The target was a DUF4440 domain-containing protein from Bradyrhizobium.

Target sequence: MTLVSPVRAQDLKSEVEKIGAAYTDCIAKHDGACVASLYSKDGIQVNVVGVVETDLKAAYEANFKAGEDGIAVKVNYAQPLGNDMAMAAGDVDVTFNVEPKLRPLFWSAVYVKEGGQWKIRMLTAGIKPPPPKEAMADKK

Starting binder: MIETYEKLIKALDEAEAAKSDEEFDRIYDKLVELAEELDEGKEALLRMLEFIDANRHSPAKPIPFMNVKRFVERLKAAEEAR

In silico complex, binder last:
Amino acid sequence: MTLVSPVRAQDLKSEVEKIGAAYTDCIAKHDGACVASLYSKDGIQVNVVGVVETDLKAAYEANFKAGEDGIAVKVNYAQPLGNDMAMAAGDVDVTFNVEPKLRPLFWSAVYVKEGGQWKIRMLTAGIKPPPPKEAMADKK
Amino acid sequence: MIETYEKLIKALDEAEAAKSDEEFDRIYDKLVELAEELDEGKEALLRMLEFIDANRHSPAKPIPFMNVKRFVERLKAAEEAR
Repeated sequence: MTLVSPVRAQDLKSEVEKIGAAYTDCIAKHDGACVASLYSKDGIQVNVVGVVETDLKAAYEANFKAGEDGIAVKVNYAQPLGNDMAMAAGDVDVTFNVEPKLRPLFWSAVYVKEGGQWKIRMLTAGIKPPPPKEAMADKK
Repeated sequence: MIETYEKLIKALDEAEAAKSDEEFDRIYDKLVELAEELDEGKEALLRMLEFIDANRHSPAKPIPFMNVKRFVERLKAAEEAR
């Protein structure tokens, strides 16, 4: 067969969003093993200070102990890298149970297929640049 | 060195809670002095402290503090093990 259809970007973005929803649910449950199960076997998380976390259950459990309570994930970009790999990036607002409650970050990730399922191979988080200065408030 | 790690964790909490730039600067100087005492992880910690400083007014500020405290806890645990 001379025609090979690549994974479509719209189908991939939907798969990335499903992973994001599952991730959000695991965070809401404060379940580190749940979060870790969304990663591939050799998956890693790179935190905002550049430390590579490989014991993912322990890393997420530590975040919950520090007050992490929930997240809201937005996928801004998703691209297949062939049939079995993908990359994505977006925004995430992390909610904590202590002030400041809302902590905006950006994220990027690489995904692999394991046993027919998309898994997170690497997730990197970063601190967003500050927002632009406020424009003049609406006049009447 | 266990005492130094414990002082670092306490000072990180104090820096996170600082109410003014002047208070933060004083505690930051203490953090740097404590980091300079380390044999293992000194260079990495000093760079992480610079990142904390650069982001002291970020709404995401508590996340670098959480990650750095975890890094210090791992150094302490490694020293306690052998």

Every structure and binding outcome here was predicted by computation, and none was measured.

## Step 1: A60Y and P62E

We began in the binder's fourth helix with A60Y and P62E. Ala60 had rested against the target's Ile127, and Pro62 against its Pro100 and Arg103. Predicted binding was much weaker, and the starting design stayed. No reliable bound arrangement emerged. Tyrosine may have been too bulky for alanine's place, though either swap could have been responsible.

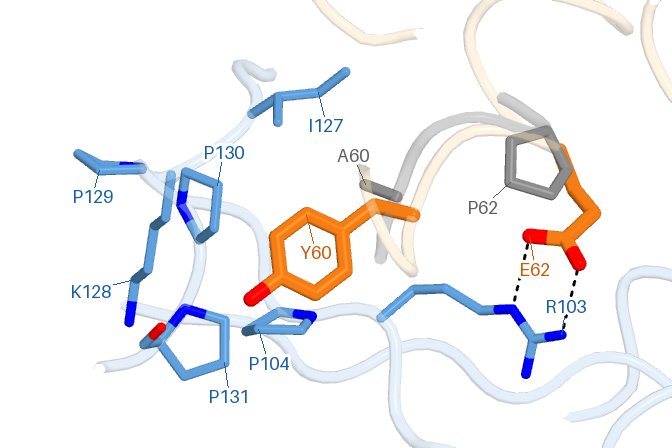
A60Y and P62E near the target's Arg103, Pro104 and Ile127, with old side chains gray, new ones orange and target residues blue. Dashes in these pictures mark polar contacts in a single prediction; the description keeps to bonds found in a majority of the models.

## Step 2: N67D and R74W

Next came N67D and R74W. The binder's Asn67 had touched the target's Asn47 and Val49 and hydrogen-bonded to its Val48 backbone, while Arg74 formed a salt bridge with target Glu53. The pair weakened predicted binding greatly and was dropped. The binder could not be placed with confidence, perhaps because it had given up a hydrogen-bond donor and a charge pairing at once.

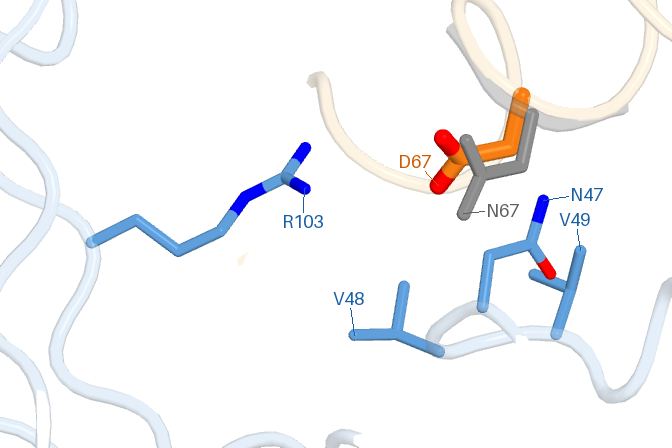
N67D beside the target's Asn47, Val48 and Val49.

## Step 3: F71R

F71R replaced a fourth-helix phenylalanine that only grazed the target's Val51. Predicted binding came out weaker, so phenylalanine stayed. Arginine grazed Val51 too, but the binder's Arg70 traded target Glu53 and Ala59 for a hydrogen bond to Asn63, and binder Pro62 left target Pro100. Another positive charge between Arg70 and Arg74 may have disturbed this face of the helix.

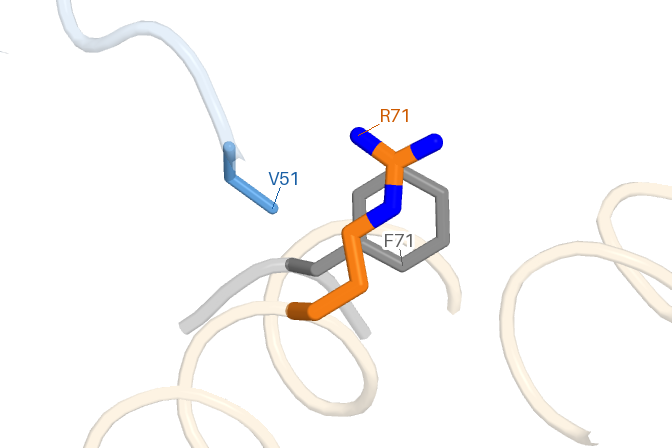
F71R next to the target's Val51.

## Step 4: N55A and P62Q

N55A shortened a third-helix residue lying against the target's Ile127, and P62Q replaced the proline beside its Pro100 and Arg103. Predicted binding was essentially unchanged, and neither swap was kept. The new Gln62 met target Phe96 and hydrogen-bonded to Arg103, while Ala55 scarcely reached Ile127 and the binder's Arg70 lost some packing. Gains and losses may have cancelled.

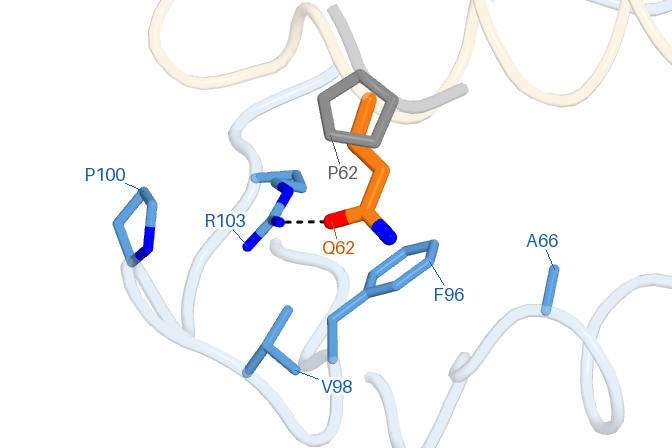
P62Q among the target's Phe96, Pro100 and Arg103.

## Step 5: F51H and R74T

F51H changed a third-helix ring that covered the target's Val48, Val49 and Ile127, and R74T changed the partner of target Glu53. The result was far weaker predicted binding, and the pair was discarded. With no dependable complex to inspect, the reason was uncertain: histidine probably suited that greasy patch poorly, and threonine could not form the salt bridge.

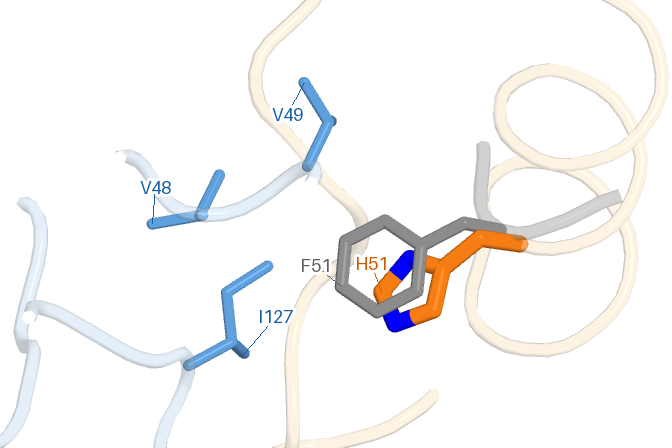
F51H, laid onto the earlier design's pose, by the target's Val48, Val49 and Ile127.

## Step 6: I63Y and M66Y

I63Y and M66Y put two tyrosines into the fourth helix. Ile63 had nestled among the target's Val48, Arg103 and Leu105, and Met66 among its Asn63, Ala66 and Phe96. Binding was predicted to be weaker, so both original residues remained. Tyr63 added contacts with target Val94 and Phe96, but Tyr66 no longer reached Phe96. Two rigid, polar-tipped rings may have fitted this largely nonpolar surface less comfortably.

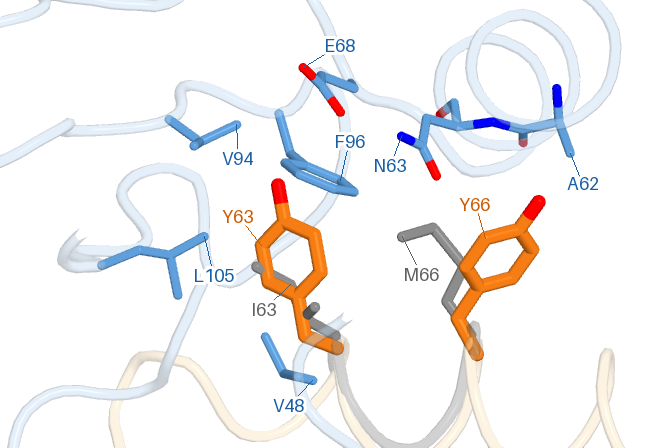
I63Y and M66Y with the target's Val48, Asn63, Val94, Phe96 and Leu105.

## Step 7: F51H and P59S

Here F51H was paired with P59S. The binder's Phe51 had lain on target Val48, Val49 and Ile127, and its loop residue Pro59 on target Pro104. Predicted binding fell steeply, leaving the starting design in place. No trustworthy pose was found. Serine might have loosened the loop. Histidine was common to this step and step 5, which made it a suspect, but it was never tested alone.

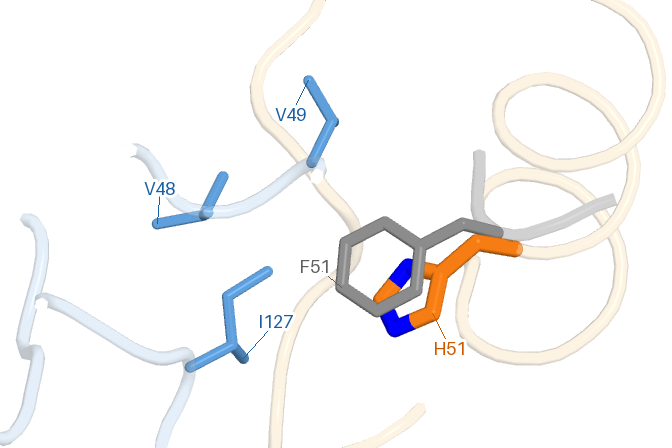
F51H superimposed on the earlier design's pose, facing the target's Val48, Val49 and Ile127.

## Step 8: F51M

F51M, on its own, replaced the same ring over the target's Val48, Val49 and Ile127. This time predicted binding held about level, and phenylalanine was retained. Methionine kept only the Ile127 contact. That suggested a sizeable hydrophobic side chain was enough here, with no strict need for an aromatic ring.

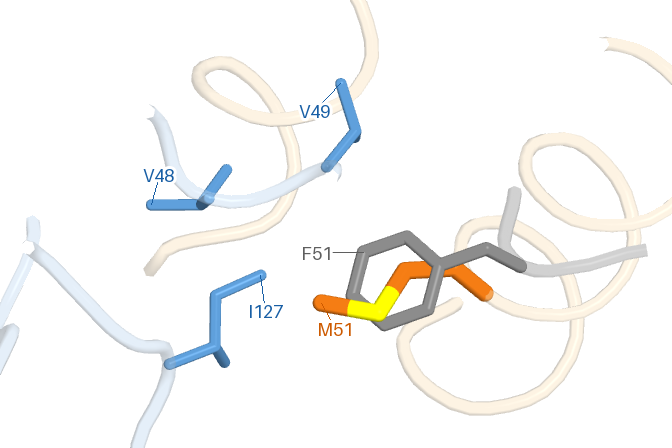
F51M alongside the target's Val48, Val49 and Ile127.

## Step 9: S58D

S58D altered a binder loop serine that just brushed the target's Ile127. This single swap made predicted binding much weaker and was rejected. The variant had no convincing placement, and so slight a contact did not explain the loss. A charge near a nonpolar residue, or a change in loop shape, was a possible cause.

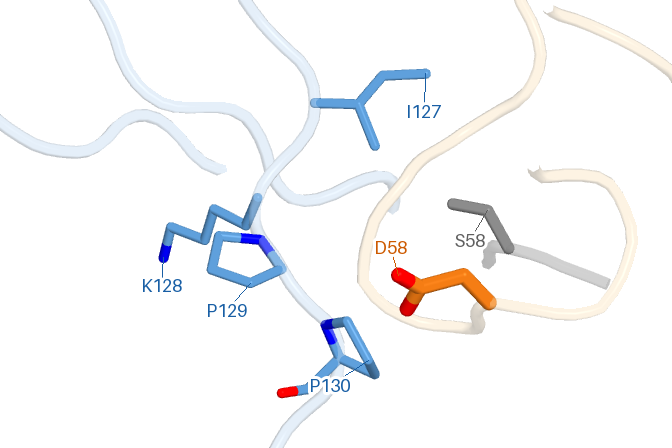
S58D, laid onto the earlier design's pose, near the target's Ile127, Lys128 and Pro129.

## Step 10: N67G and F71Q

N67G removed the side chain that touched the target's Asn47 and Val49 and bonded to its Val48 backbone, while F71Q changed the ring at the edge of target Val51. Predicted binding was far weaker, and the starting binder remained the best design so far. The bound position was left uncertain. Glycine probably left a gap and destabilized the helix, although glutamine could have contributed.

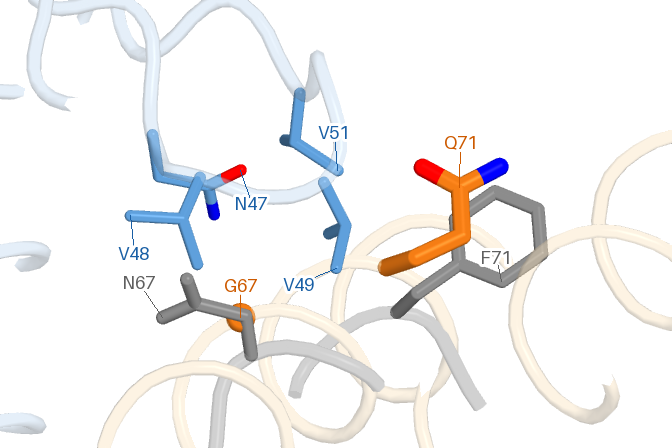
N67G and F71Q opposite the target's Asn47, Val48, Val49 and Val51.

## Step 11: V32I and P64A

V32I changed a second-helix residue without lasting target contact, and P64A a fourth-helix proline that pressed on the target's Val48 and Ile127. Predicted binding grew stronger, and both swaps were carried forward. Ala64 only skimmed target Val48, Val49 and Ile127, while the binder's Arg70 exchanged its packing on Glu53, Ala59 and Ala62 for a hydrogen bond to target Asn63. These contacts did not explain the gain. Alanine may have made a more regular helix, but its effect was not separated from that of V32I.

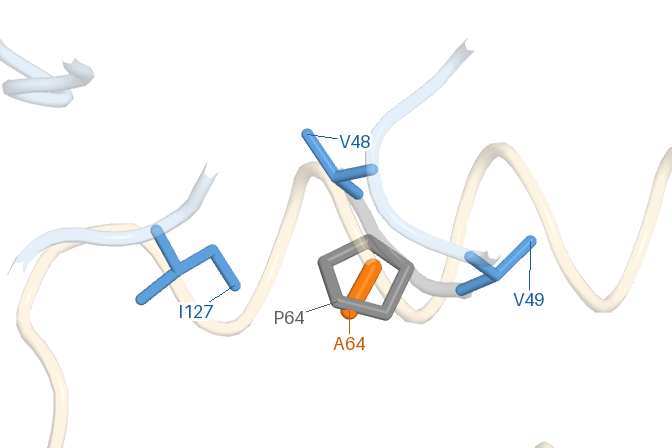
P64A close to the target's Val48, Val49 and Ile127.

## Step 12: K7E and N67Y

K7E reversed a first-helix charge that had no regular target partner. N67Y replaced the asparagine touching the target's Asn47 and Val49 and bonded to its Val48 backbone. Together they strengthened predicted binding, giving a new best design so far. Tyr67 lay across target Asn47, Val48 and Val49 and hydrogen-bonded to Asn63 instead of the backbone. The binder's Arg70 also gained a bond to the target's Ala59 backbone and contact with Ala62. Tyrosine, offering both a broad ring and a hydroxyl, seemed the likelier contributor, though neither swap was tried alone.

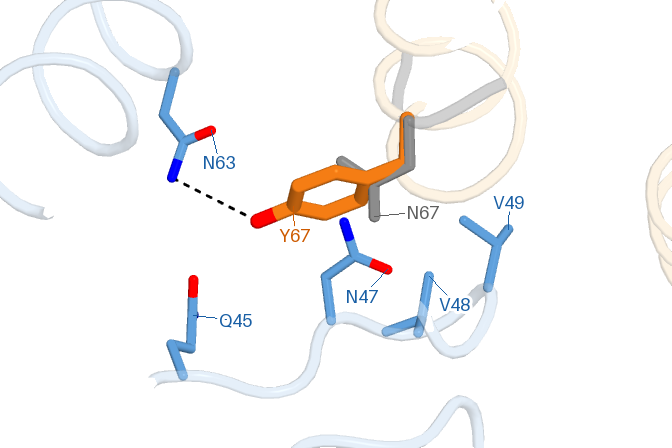
N67Y amid the target's Asn47, Val48, Val49 and Asn63.

## Step 13: K61V

K61V replaced a fourth-helix lysine with no consistent hold on the target. Stronger predicted binding followed, and the swap joined the best design so far. Valine only brushed the target's Ile127. Binder Ala60 gained contact with target Pro104, while Phe51, Pro62 and Tyr67 each gave up some packing. The benefit may have been indirect, with a compact, uncharged side chain letting this end of the helix settle.

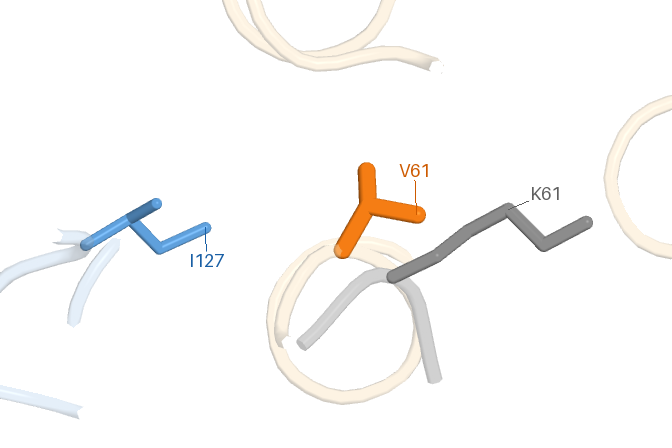
K61V beside the target's Ile127.

## Step 14: A60F and R70Y

A60F enlarged the alanine now tucked against the target's Arg103, Pro104 and Ile127. R70Y replaced the arginine that touched target Ala62 and hydrogen-bonded to Asn63 and the Ala59 backbone. Predicted binding weakened sharply, and both swaps were set aside. No credible complex resulted. Crowding at position 60 and the loss of arginine's hydrogen bonds were both plausible causes.

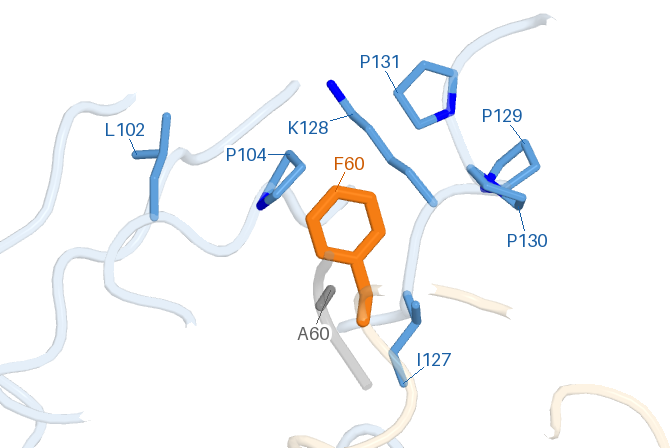
A60F near the target's Leu102, Pro104 and Ile127.

## Step 15: A60V

A60V alone changed that same alanine against the target's Arg103, Pro104 and Ile127. Even this modest enlargement left predicted binding much weaker, so alanine stayed. Valine kept those contacts and added target Leu105, but binder Pro59 came off target Pro104, and Arg70 lost its bond to the target's Ala59 backbone. The branched side chain probably nudged the binder out of position, a size limit that also fitted the tyrosine and phenylalanine variants.

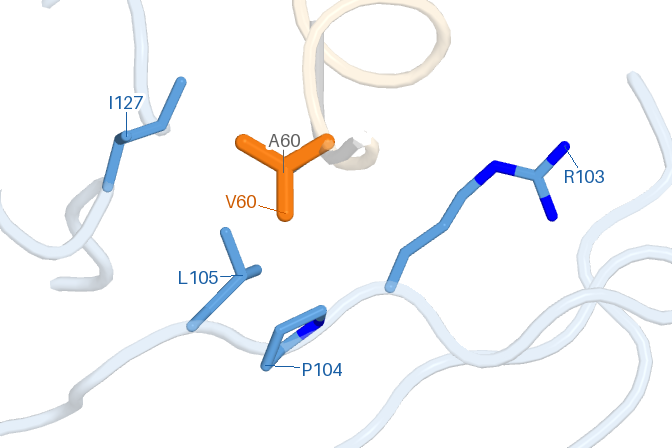
A60V against the target's Arg103, Pro104, Leu105 and Ile127.

## Step 16: F51N and N55D

In the third helix, F51N replaced the ring resting on the target's Val49 and Ile127, and N55D put a charge on a residue that hardly reached Ile127. Predicted binding was weaker, and the pair was not kept. Asn51 made no sustained contact, and Asp55 stayed at the fringe. Lost hydrophobic cover was a likely reason, consistent with methionine having been tolerated.

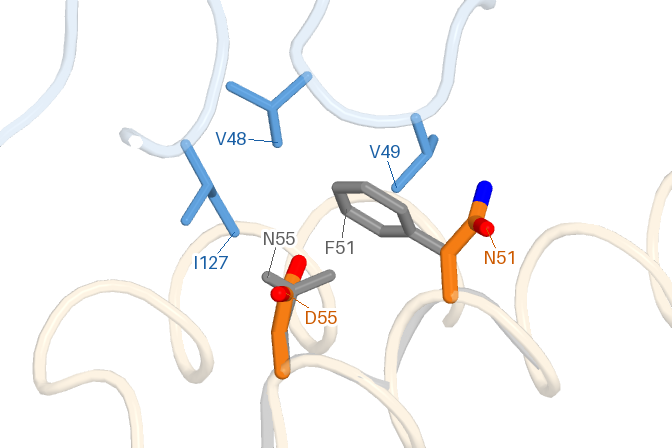
F51N and N55D by the target's Val48, Val49 and Ile127.

## Step 17: A15L

A15L enlarged a first-helix alanine that made no persistent contact with the target. It made little difference to predicted binding and was not adopted. Leucine did not engage the target either, presumably because this position lay outside the interface.

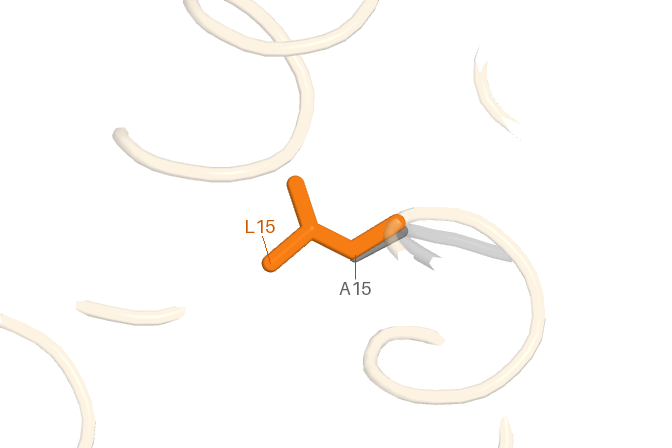
A15L, with no target residue near enough to be drawn.

## What this target wanted

The best design overall came from step 13. It carried K7E, V32I, K61V, P64A and N67Y, and its predicted binding was much stronger than at the start, with a confidently modelled interface.

Final binder: MIETYEELIKALDEAEAAKSDEEFDRIYDKLIELAEELDEGKEALLRMLEFIDANRHSPAVPIAFMYVKRFVERLKAAEEAR

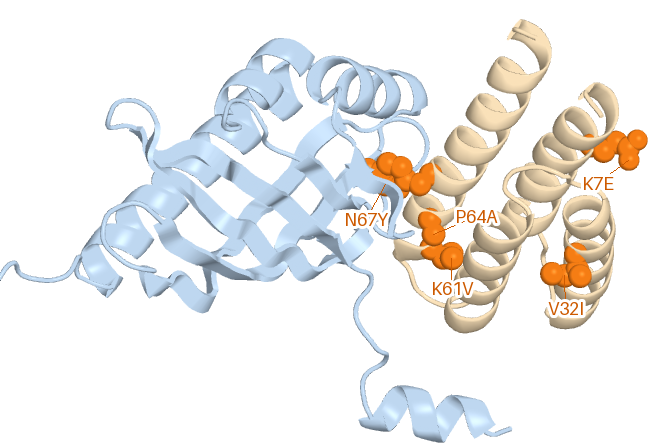
The whole final complex, with the target pale blue, the binder pale orange and side chains that differ from the start as orange spheres.

The predictions favored hydrophobic cover for the target's Val48, Val49, Phe96, Leu105 and Ile127. The binder's Ile63 and Met66 supplied it from the fourth helix, and Met48 and Phe51 from the third, with methionine about as good at 51. Beside target Pro104, the favored design kept Pro59 and a small alanine at 60, followed by valine at 61.

Polar contacts completed the predicted interface. Binder Tyr67 combined ring packing with a hydrogen bond to target Asn63, Arg70 bonded to the target's Asn63 and Ala59 backbone, and Arg74 paired with target Glu53. These three binder positions were only changed alongside others, so their individual worth remained an inference.

The predictions disfavored extra bulk at binder position 60, aspartate at 58, arginine at 71 and tyrosines at 63 and 66 together. They also went against paired swaps that made 51 polar, put aspartate or glycine at 67, or removed Arg70 or Arg74. Throughout, a side chain's fit appeared to matter more than how much of the target it touched.